User: What is the target, and where does the nanobody sit on it?

Model: It is a possible ThiS protein from Actinomycetota, perhaps just one domain. The modelled site spans strands, adjoining loops and a little helix. All binding effects here, like the structures, come from prediction rather than experiment.

User: Here is the target: MIVVVNEQQVEVDEQTTIAALLDSLGFGDRGIAVALNFSVLPRSDWATKICELRKPVRLEVVTAVQGG

And the starting nanobody: QVQLVESGGGSVQAGGSLRLSCAASGKDLSNYLMGWFRQAPGKEREGVAALVWFSGSTYYADSVKGRFTVSLDNAKNTVYLQMNSLKPEDTALYYCAAERLFFDPDDDEPHEKYWGQGTQVTVSA

Folding the sequences together gives this model.
Amino acid sequence: MIVVVNEQQVEVDEQTTIAALLDSLGFGDRGIAVALNFSVLPRSDWATKICELRKPVRLEVVTAVQGG
Amino acid sequence: QVQLVESGGGSVQAGGSLRLSCAASGKDLSNYLMGWFRQAPGKEREGVAALVWFSGSTYYADSVKGRFTVSLDNAKNTVYLQMNSLKPEDTALYYCAAERLFFDPDDDEPHEKYWGQGTQVTVSA
């Protein structure tokens, strides 16, 4: 299935979680925030399987400023 | 508390333009995702555009990309949505939202999301 991450199309399998996708794309779990369809997705929800989300799935990965 | 006040809605014919404003007050919003959402009657609320305050990065739904522009006036604490080439399907109640990207443990702030009251946009054929 196809998802959009930072304006790029990415193919994932249906068992992939948000956390696994971020790791596969080289994002660490440190210093980032994730928005799903324009709303912030808390880290506690990163175990969600992408196949369970309503399509289209759009993720925006935001790098934080340190210290904040 | 963050307070958000939308303005600039109205009625326009297809092909026209409108500019929405979202005036924010209450605290420093540099660590927030500013979003524009819309909801037409009988439909689910959908995200339209977003701006990351501290970086100025912007994101758009495919249905509005190239027609809508989100921007920030930091001095006025105001986020704008410029809507060009409007279509009847853009008719909706438009909401501004501010959502915390990260919480600061030193301030003991939880995950926070704030909504404005909405401003109506009506586009006639």

Numbering is sequential along each chain, without an antibody scheme. Does Phe102Ala, in the nanobody's CDR3, do anything to binding at all?

Model: Yes, it strengthens predicted binding and becomes the incumbent. Phe102 lies against target Ile32, Ala33 and Ala64, whereas alanine only grazes that area. Neighbouring binder Phe103 gains backbone hydrogen bonds with target Gly31 and Ile32, so removing bulk probably lets the loop settle closer.

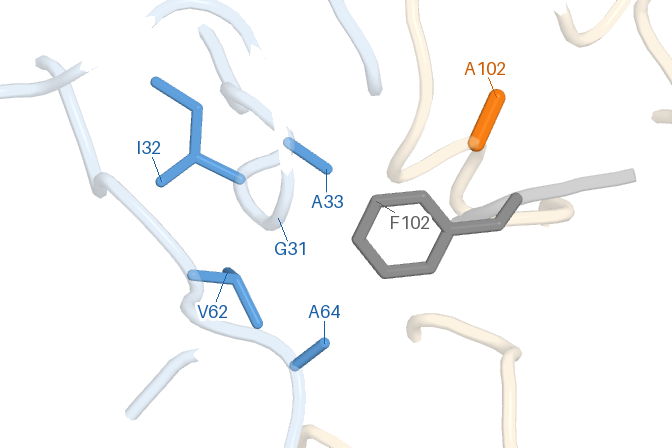
Phe102Ala near target Gly31, Ile32 and Ala33, with the old side chain gray, the new orange and target residues blue. Throughout, dashed lines are the polar contacts of just the one model drawn; only those that persist from model to model count as bonds in the text.

User: Is Pro110Glu, also in CDR3, harmful or helpful to the complex?

Model: Neither; it is predicted to be roughly neutral. Neither residue makes lasting contact with the target.

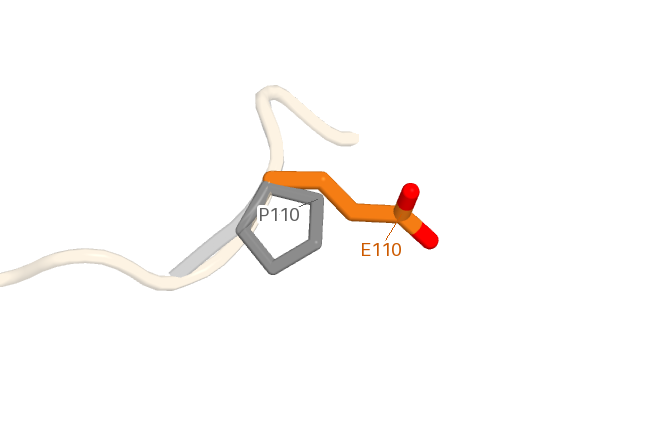
Pro110Glu, with no target residue near enough to draw.

User: Does neighbouring His111Asn bind more strongly than the incumbent?

Model: No, predicted binding is comparable. Both side chains rest against target Pro42, so the ring seems dispensable.

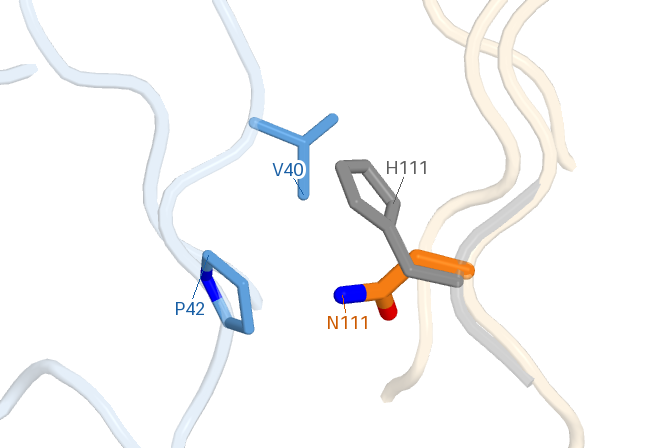
His111Asn beside target Val40 and Pro42.

User: Do Ser55Asn in CDR2, with Asp104Tyr and Pro105Glu in CDR3, change binding at all?

Model: Not really, according to the model. Asn55 reaches target Gln66. Tyr104 trades a salt bridge to target Arg30 for contact with Gly31. Glu105 gives up proline's packing and approaches the similarly charged target Asp29. Gains and losses may cancel.

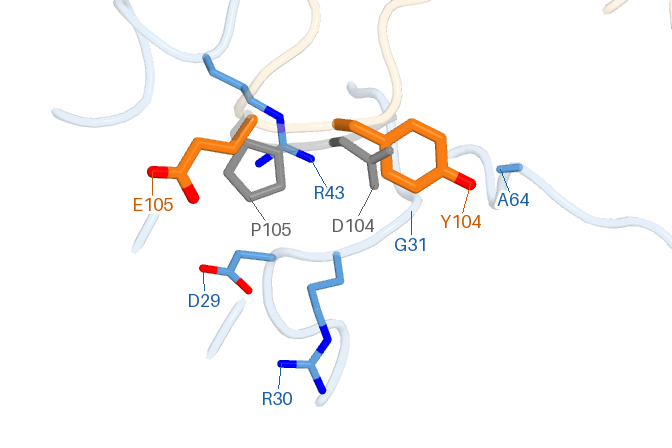
Asp104Tyr and Pro105Glu near target Asp29, Arg30 and Gly31.

User: Are Phe54Ile and Tyr59Leu in CDR2, plus Asp106Ser in CDR3, harmful or helpful?

Model: Harmful, in the prediction. Phe54 covers target Val62, Ala64 and Val65, while isoleucine merely brushes Ala64. Position 59 shifts from target Glu60 to Phe38, and Ser106 loses the salt bridge to target Arg30. Any of these could contribute.

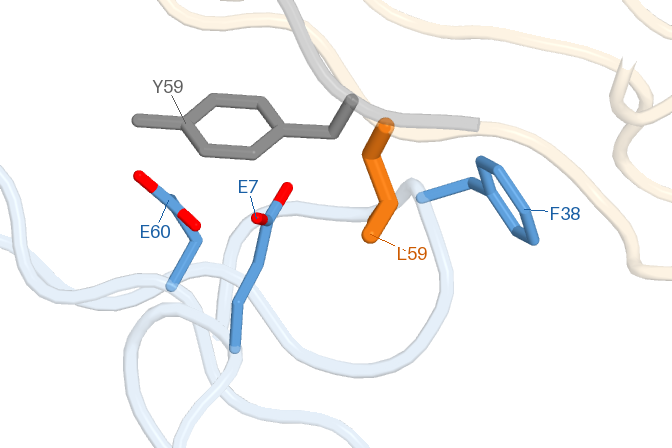
Tyr59Leu near target Glu7, Phe38 and Glu60.

User: Does combining Ser30Arg in CDR1, Ser57Arg in CDR2 and Asp104Tyr give stronger binding?

Model: Yes, stronger binding is predicted, and all three join Ala102 in the new incumbent. Unlike serine, Arg57 is long enough to form a salt bridge with target Glu60 and hydrogen bonds with Asn6 and the Val61 backbone. Tyr104 replaces its predecessor's salt bridge with packing against target Arg30 and Gly31. Binder position 30 stays out of contact. No mutation can be credited alone.

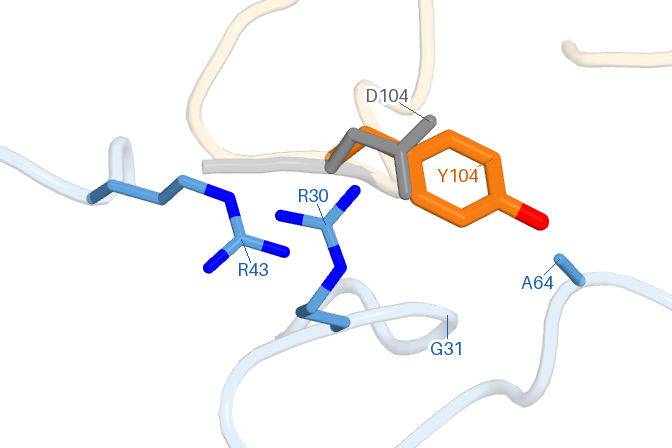
Asp104Tyr near target Arg30, Gly31 and Arg43.

User: Do Ala50Glu, Arg57Asn and Tyr59His, all in CDR2, affect binding?

Model: Yes, they weaken it in the model. Glu50 puts negative charge near target Glu60, and Asn57 loses all of arginine's contacts. His59 hydrogen-bonds to target Glu7 and Glu60 but leaves Asn37 and Phe38. Binder Phe103 also loses its backbone bonds to target Gly31 and Ile32, suggesting a wider disturbance.

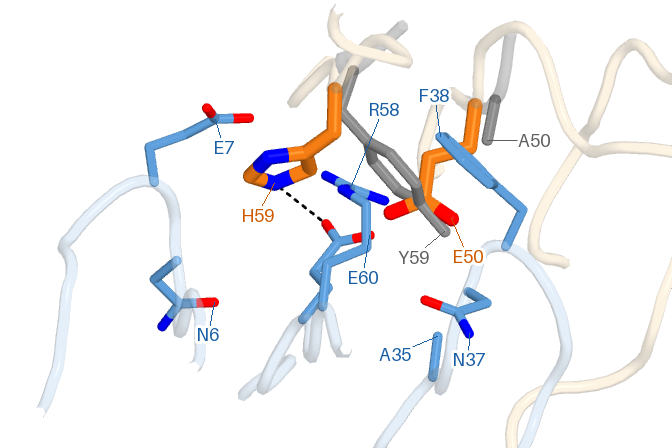
Tyr59His and Ala50Glu near target Glu7, Phe38 and Glu60.

User: Is Ser55Asn alone harmful or helpful?

Model: Neither, by prediction. Serine touches target Gln66 in this incumbent and asparagine does not, so that contact apparently matters little.

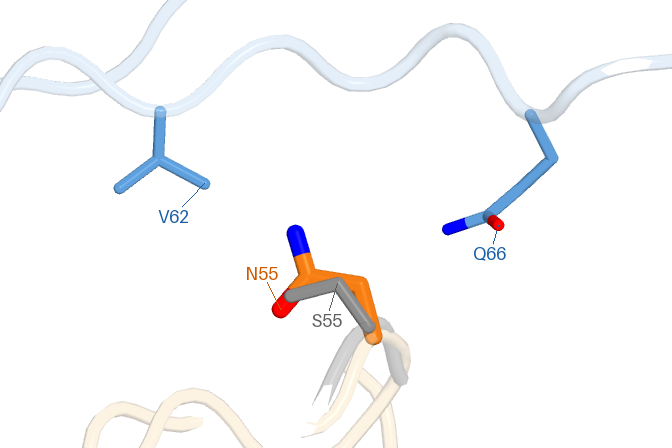
Ser55Asn near target Val62 and Gln66.

User: Do Tyr59Arg, Ala102Tyr and Pro105Ser improve on the incumbent?

Model: No, predicted binding weakens. Arg59 gains salt bridges to target Glu7 and Glu60, but abandons tyrosine's contact with Phe38 and hydrogen bond to the Asn37 backbone. Tyr102 adds bulk without adding contact. Ser105 loses proline's snug fit against target Asp29, Arg30 and Arg43. The new charge pairs seem insufficient compensation.

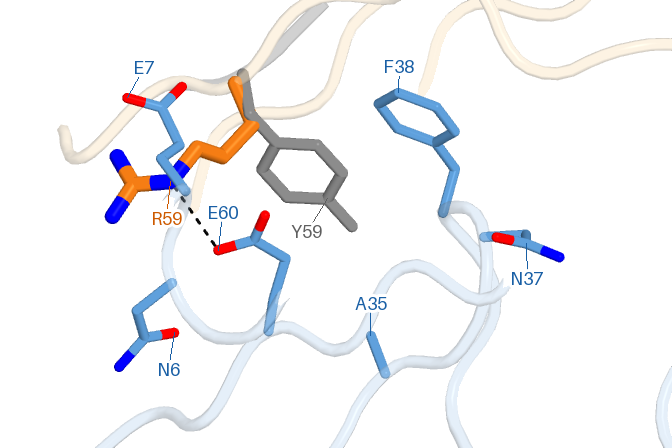
Tyr59Arg near target Glu7, Asn37, Phe38 and Glu60.

User: Do Arg57Tyr, Thr58Tyr and Pro105Glu do anything to binding?

Model: Yes, the model has them weakening it. Tyr57 hydrogen-bonds to target Glu60 but drops arginine's other links, and binder position 58 stays out of contact. Glu105 again swaps packing for likely repulsion from target Asp29, while binder Tyr104 leaves target Arg30. This candidate cannot separate those effects.

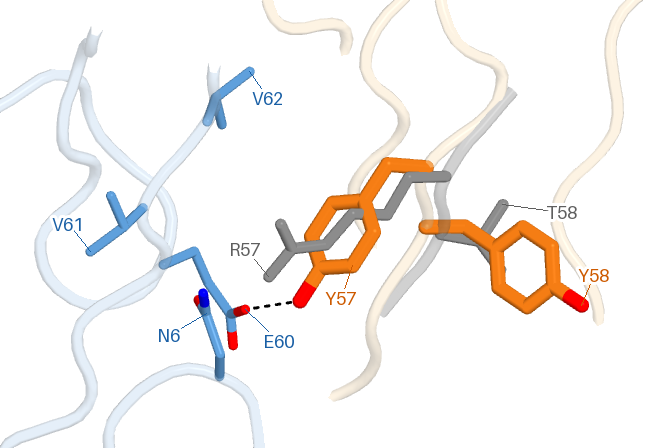
Arg57Tyr and Thr58Tyr near target Asn6, Glu60 and Val61.

User: Is Ser55Thr, with Phe103Glu and Lys113Gln in CDR3, harmful or helpful?

Model: Very harmful to predicted binding. Glu103 keeps the backbone bonds but loses target Ala33 and Val62, and brings charge into a largely nonpolar patch, which is plausibly costly. Gln113 loses lysine's hydrogen bond to target Ser39, and Thr55 leaves target Gln66, so the blame may be shared.

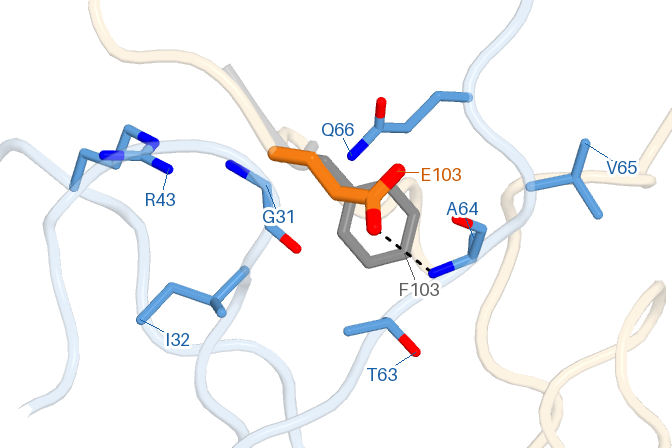
Phe103Glu near target Gly31, Ile32, Thr63 and Ala64.

User: Do Arg57Gln, Tyr59Arg and CDR3's Arg100Tyr strengthen binding?

Model: No, it is expected to weaken. Gln57 only skims arginine's former partners. Arg59 again pairs with target Glu7 and Glu60 while losing Asn37 and Phe38. Position 100 hardly reaches target Val40 either way, so the CDR2 mutations are the likelier cause.

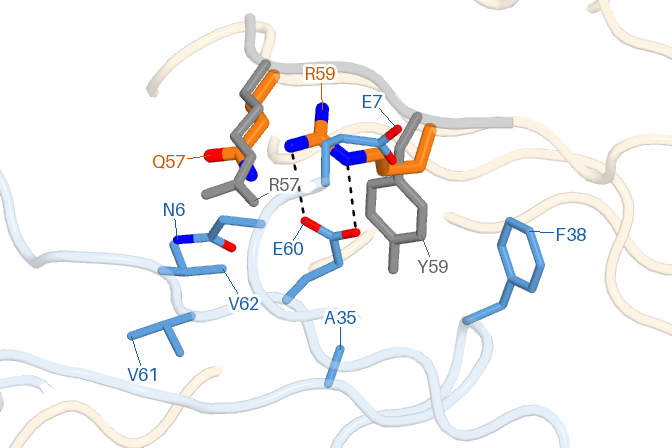
Tyr59Arg and Arg57Gln near target Glu7, Phe38 and Glu60.

User: Do Leu33Phe in CDR1, Arg57Tyr and Tyr104Arg alter binding?

Model: Yes, modelled binding drops. Phe33 extends leucine's contact with target Val40 to Ala35 and Phe38, while Tyr57 retains only a hydrogen bond to target Glu60. Arg104 exchanges tyrosine's packing for a positive charge beside target Arg30, a plausible source of repulsion.

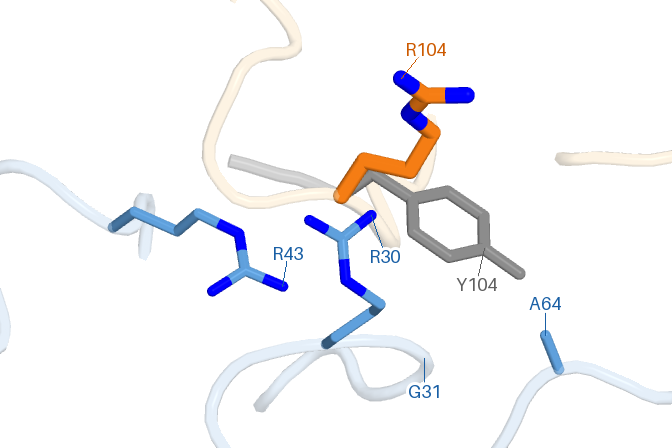
Tyr104Arg near target Arg30, Gly31 and Arg43.

User: Is Arg57Tyr by itself harmful or helpful?

Model: Neither; the prediction is roughly neutral. Tyrosine leans on target Glu60 and hydrogen-bonds to it, apparently an adequate substitute for arginine's network. The earlier losses with Tyr57 therefore probably involve its companion mutations. The incumbent keeps arginine.

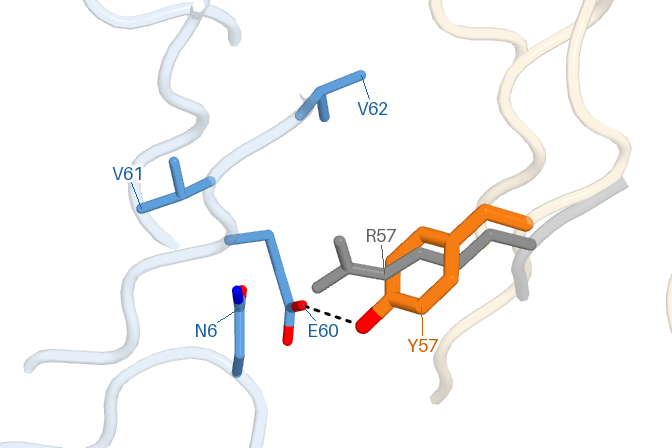
Arg57Tyr near target Asn6, Glu60 and Val61.

User: Do Leu33Ile, Phe103Leu and Tyr104Asp yield stronger binding?

Model: No, the computed binding is weaker. Ile33 pulls back from target Val40. Leu103 preserves the backbone bonds but no longer covers target Ala33, Val62 or Thr63. Asp104 hydrogen-bonds to the target Gly31 backbone but gives up tyrosine's packing. Reduced surface contact is a reasonable explanation.

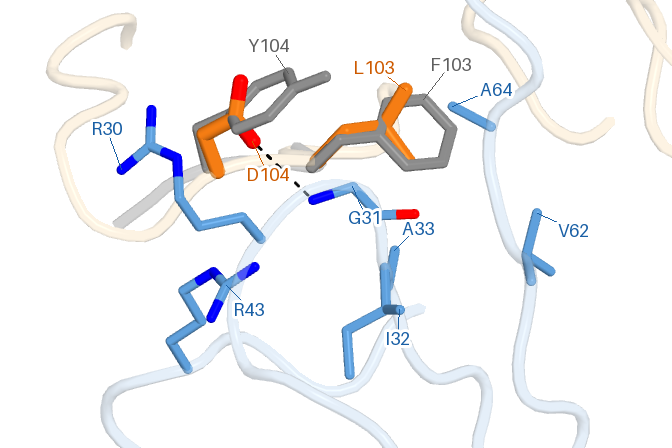
Phe103Leu and Tyr104Asp near target Arg30, Gly31, Ala33 and Val62.

User: Do Tyr59His, CDR3's Glu99Phe and Pro105Trp have any effect?

Model: Yes, they greatly weaken predicted binding. His59 loses the hydrogen bond to the target Asn37 backbone, and Phe99 cannot make glutamate's bond to the target Val40 backbone. Trp105 keeps only target Arg30 among proline's partners. These losses may compound one another.

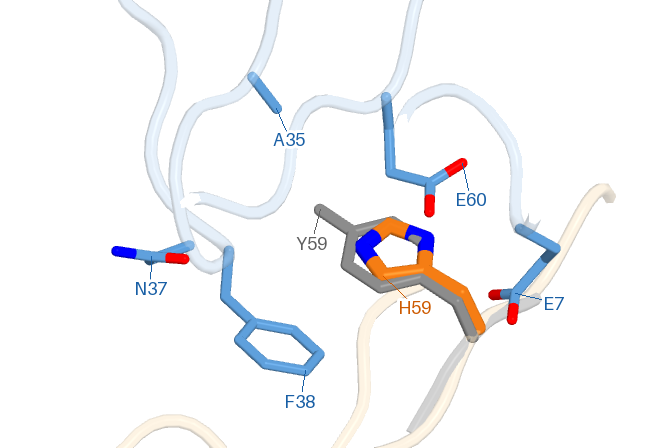
Tyr59His near target Asn37, Phe38 and Glu60.

User: Which design comes out best?

Model: The incumbent carrying Ser30Arg, Ser57Arg, Phe102Ala and Asp104Tyr. It is predicted to bind far better than the start, with moderate confidence in the interface.

Its sequence is: QVQLVESGGGSVQAGGSLRLSCAASGKDLRNYLMGWFRQAPGKEREGVAALVWFSGRTYYADSVKGRFTVSLDNAKNTVYLQMNSLKPEDTALYYCAAERLAFYPDDDEPHEKYWGQGTQVTVSA

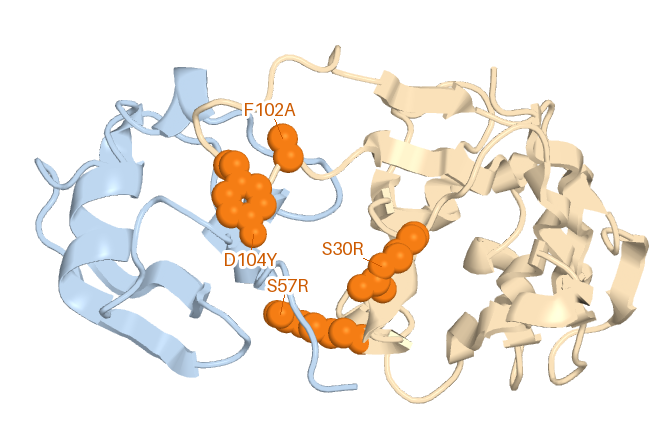
The whole final complex, with the target pale blue, the binder pale orange and side chains that differ from the start as orange spheres.

User: What does this target want from a binder?

Model: In CDR3, the predictions favor small alanine at 102 and phenylalanine at 103, with its backbone bonded to target Gly31 and Ile32 and its ring spanning the nonpolar patch. Tyr104 and Pro105 fit around target Arg30, Glu99 and Lys113 hydrogen-bond to target Val40 and Ser39, and CDR1's Leu33 also meets Val40.

In CDR2, they favor Phe54 against target Val62, arginine or tyrosine at 57 to reach target Glu60, and Tyr59 against target Asn37 and Phe38. Binder positions 55, 110 and 111 tolerate the single swaps tried.

The predictions argue against negative charge at binder positions 50, 103 or 105, positive charge at 104, and trading Tyr59 for extra salt bridges. Those cautions, like most of these preferences, are inferred from combined mutations; the benefit of Ala102 is the only gain seen in isolation.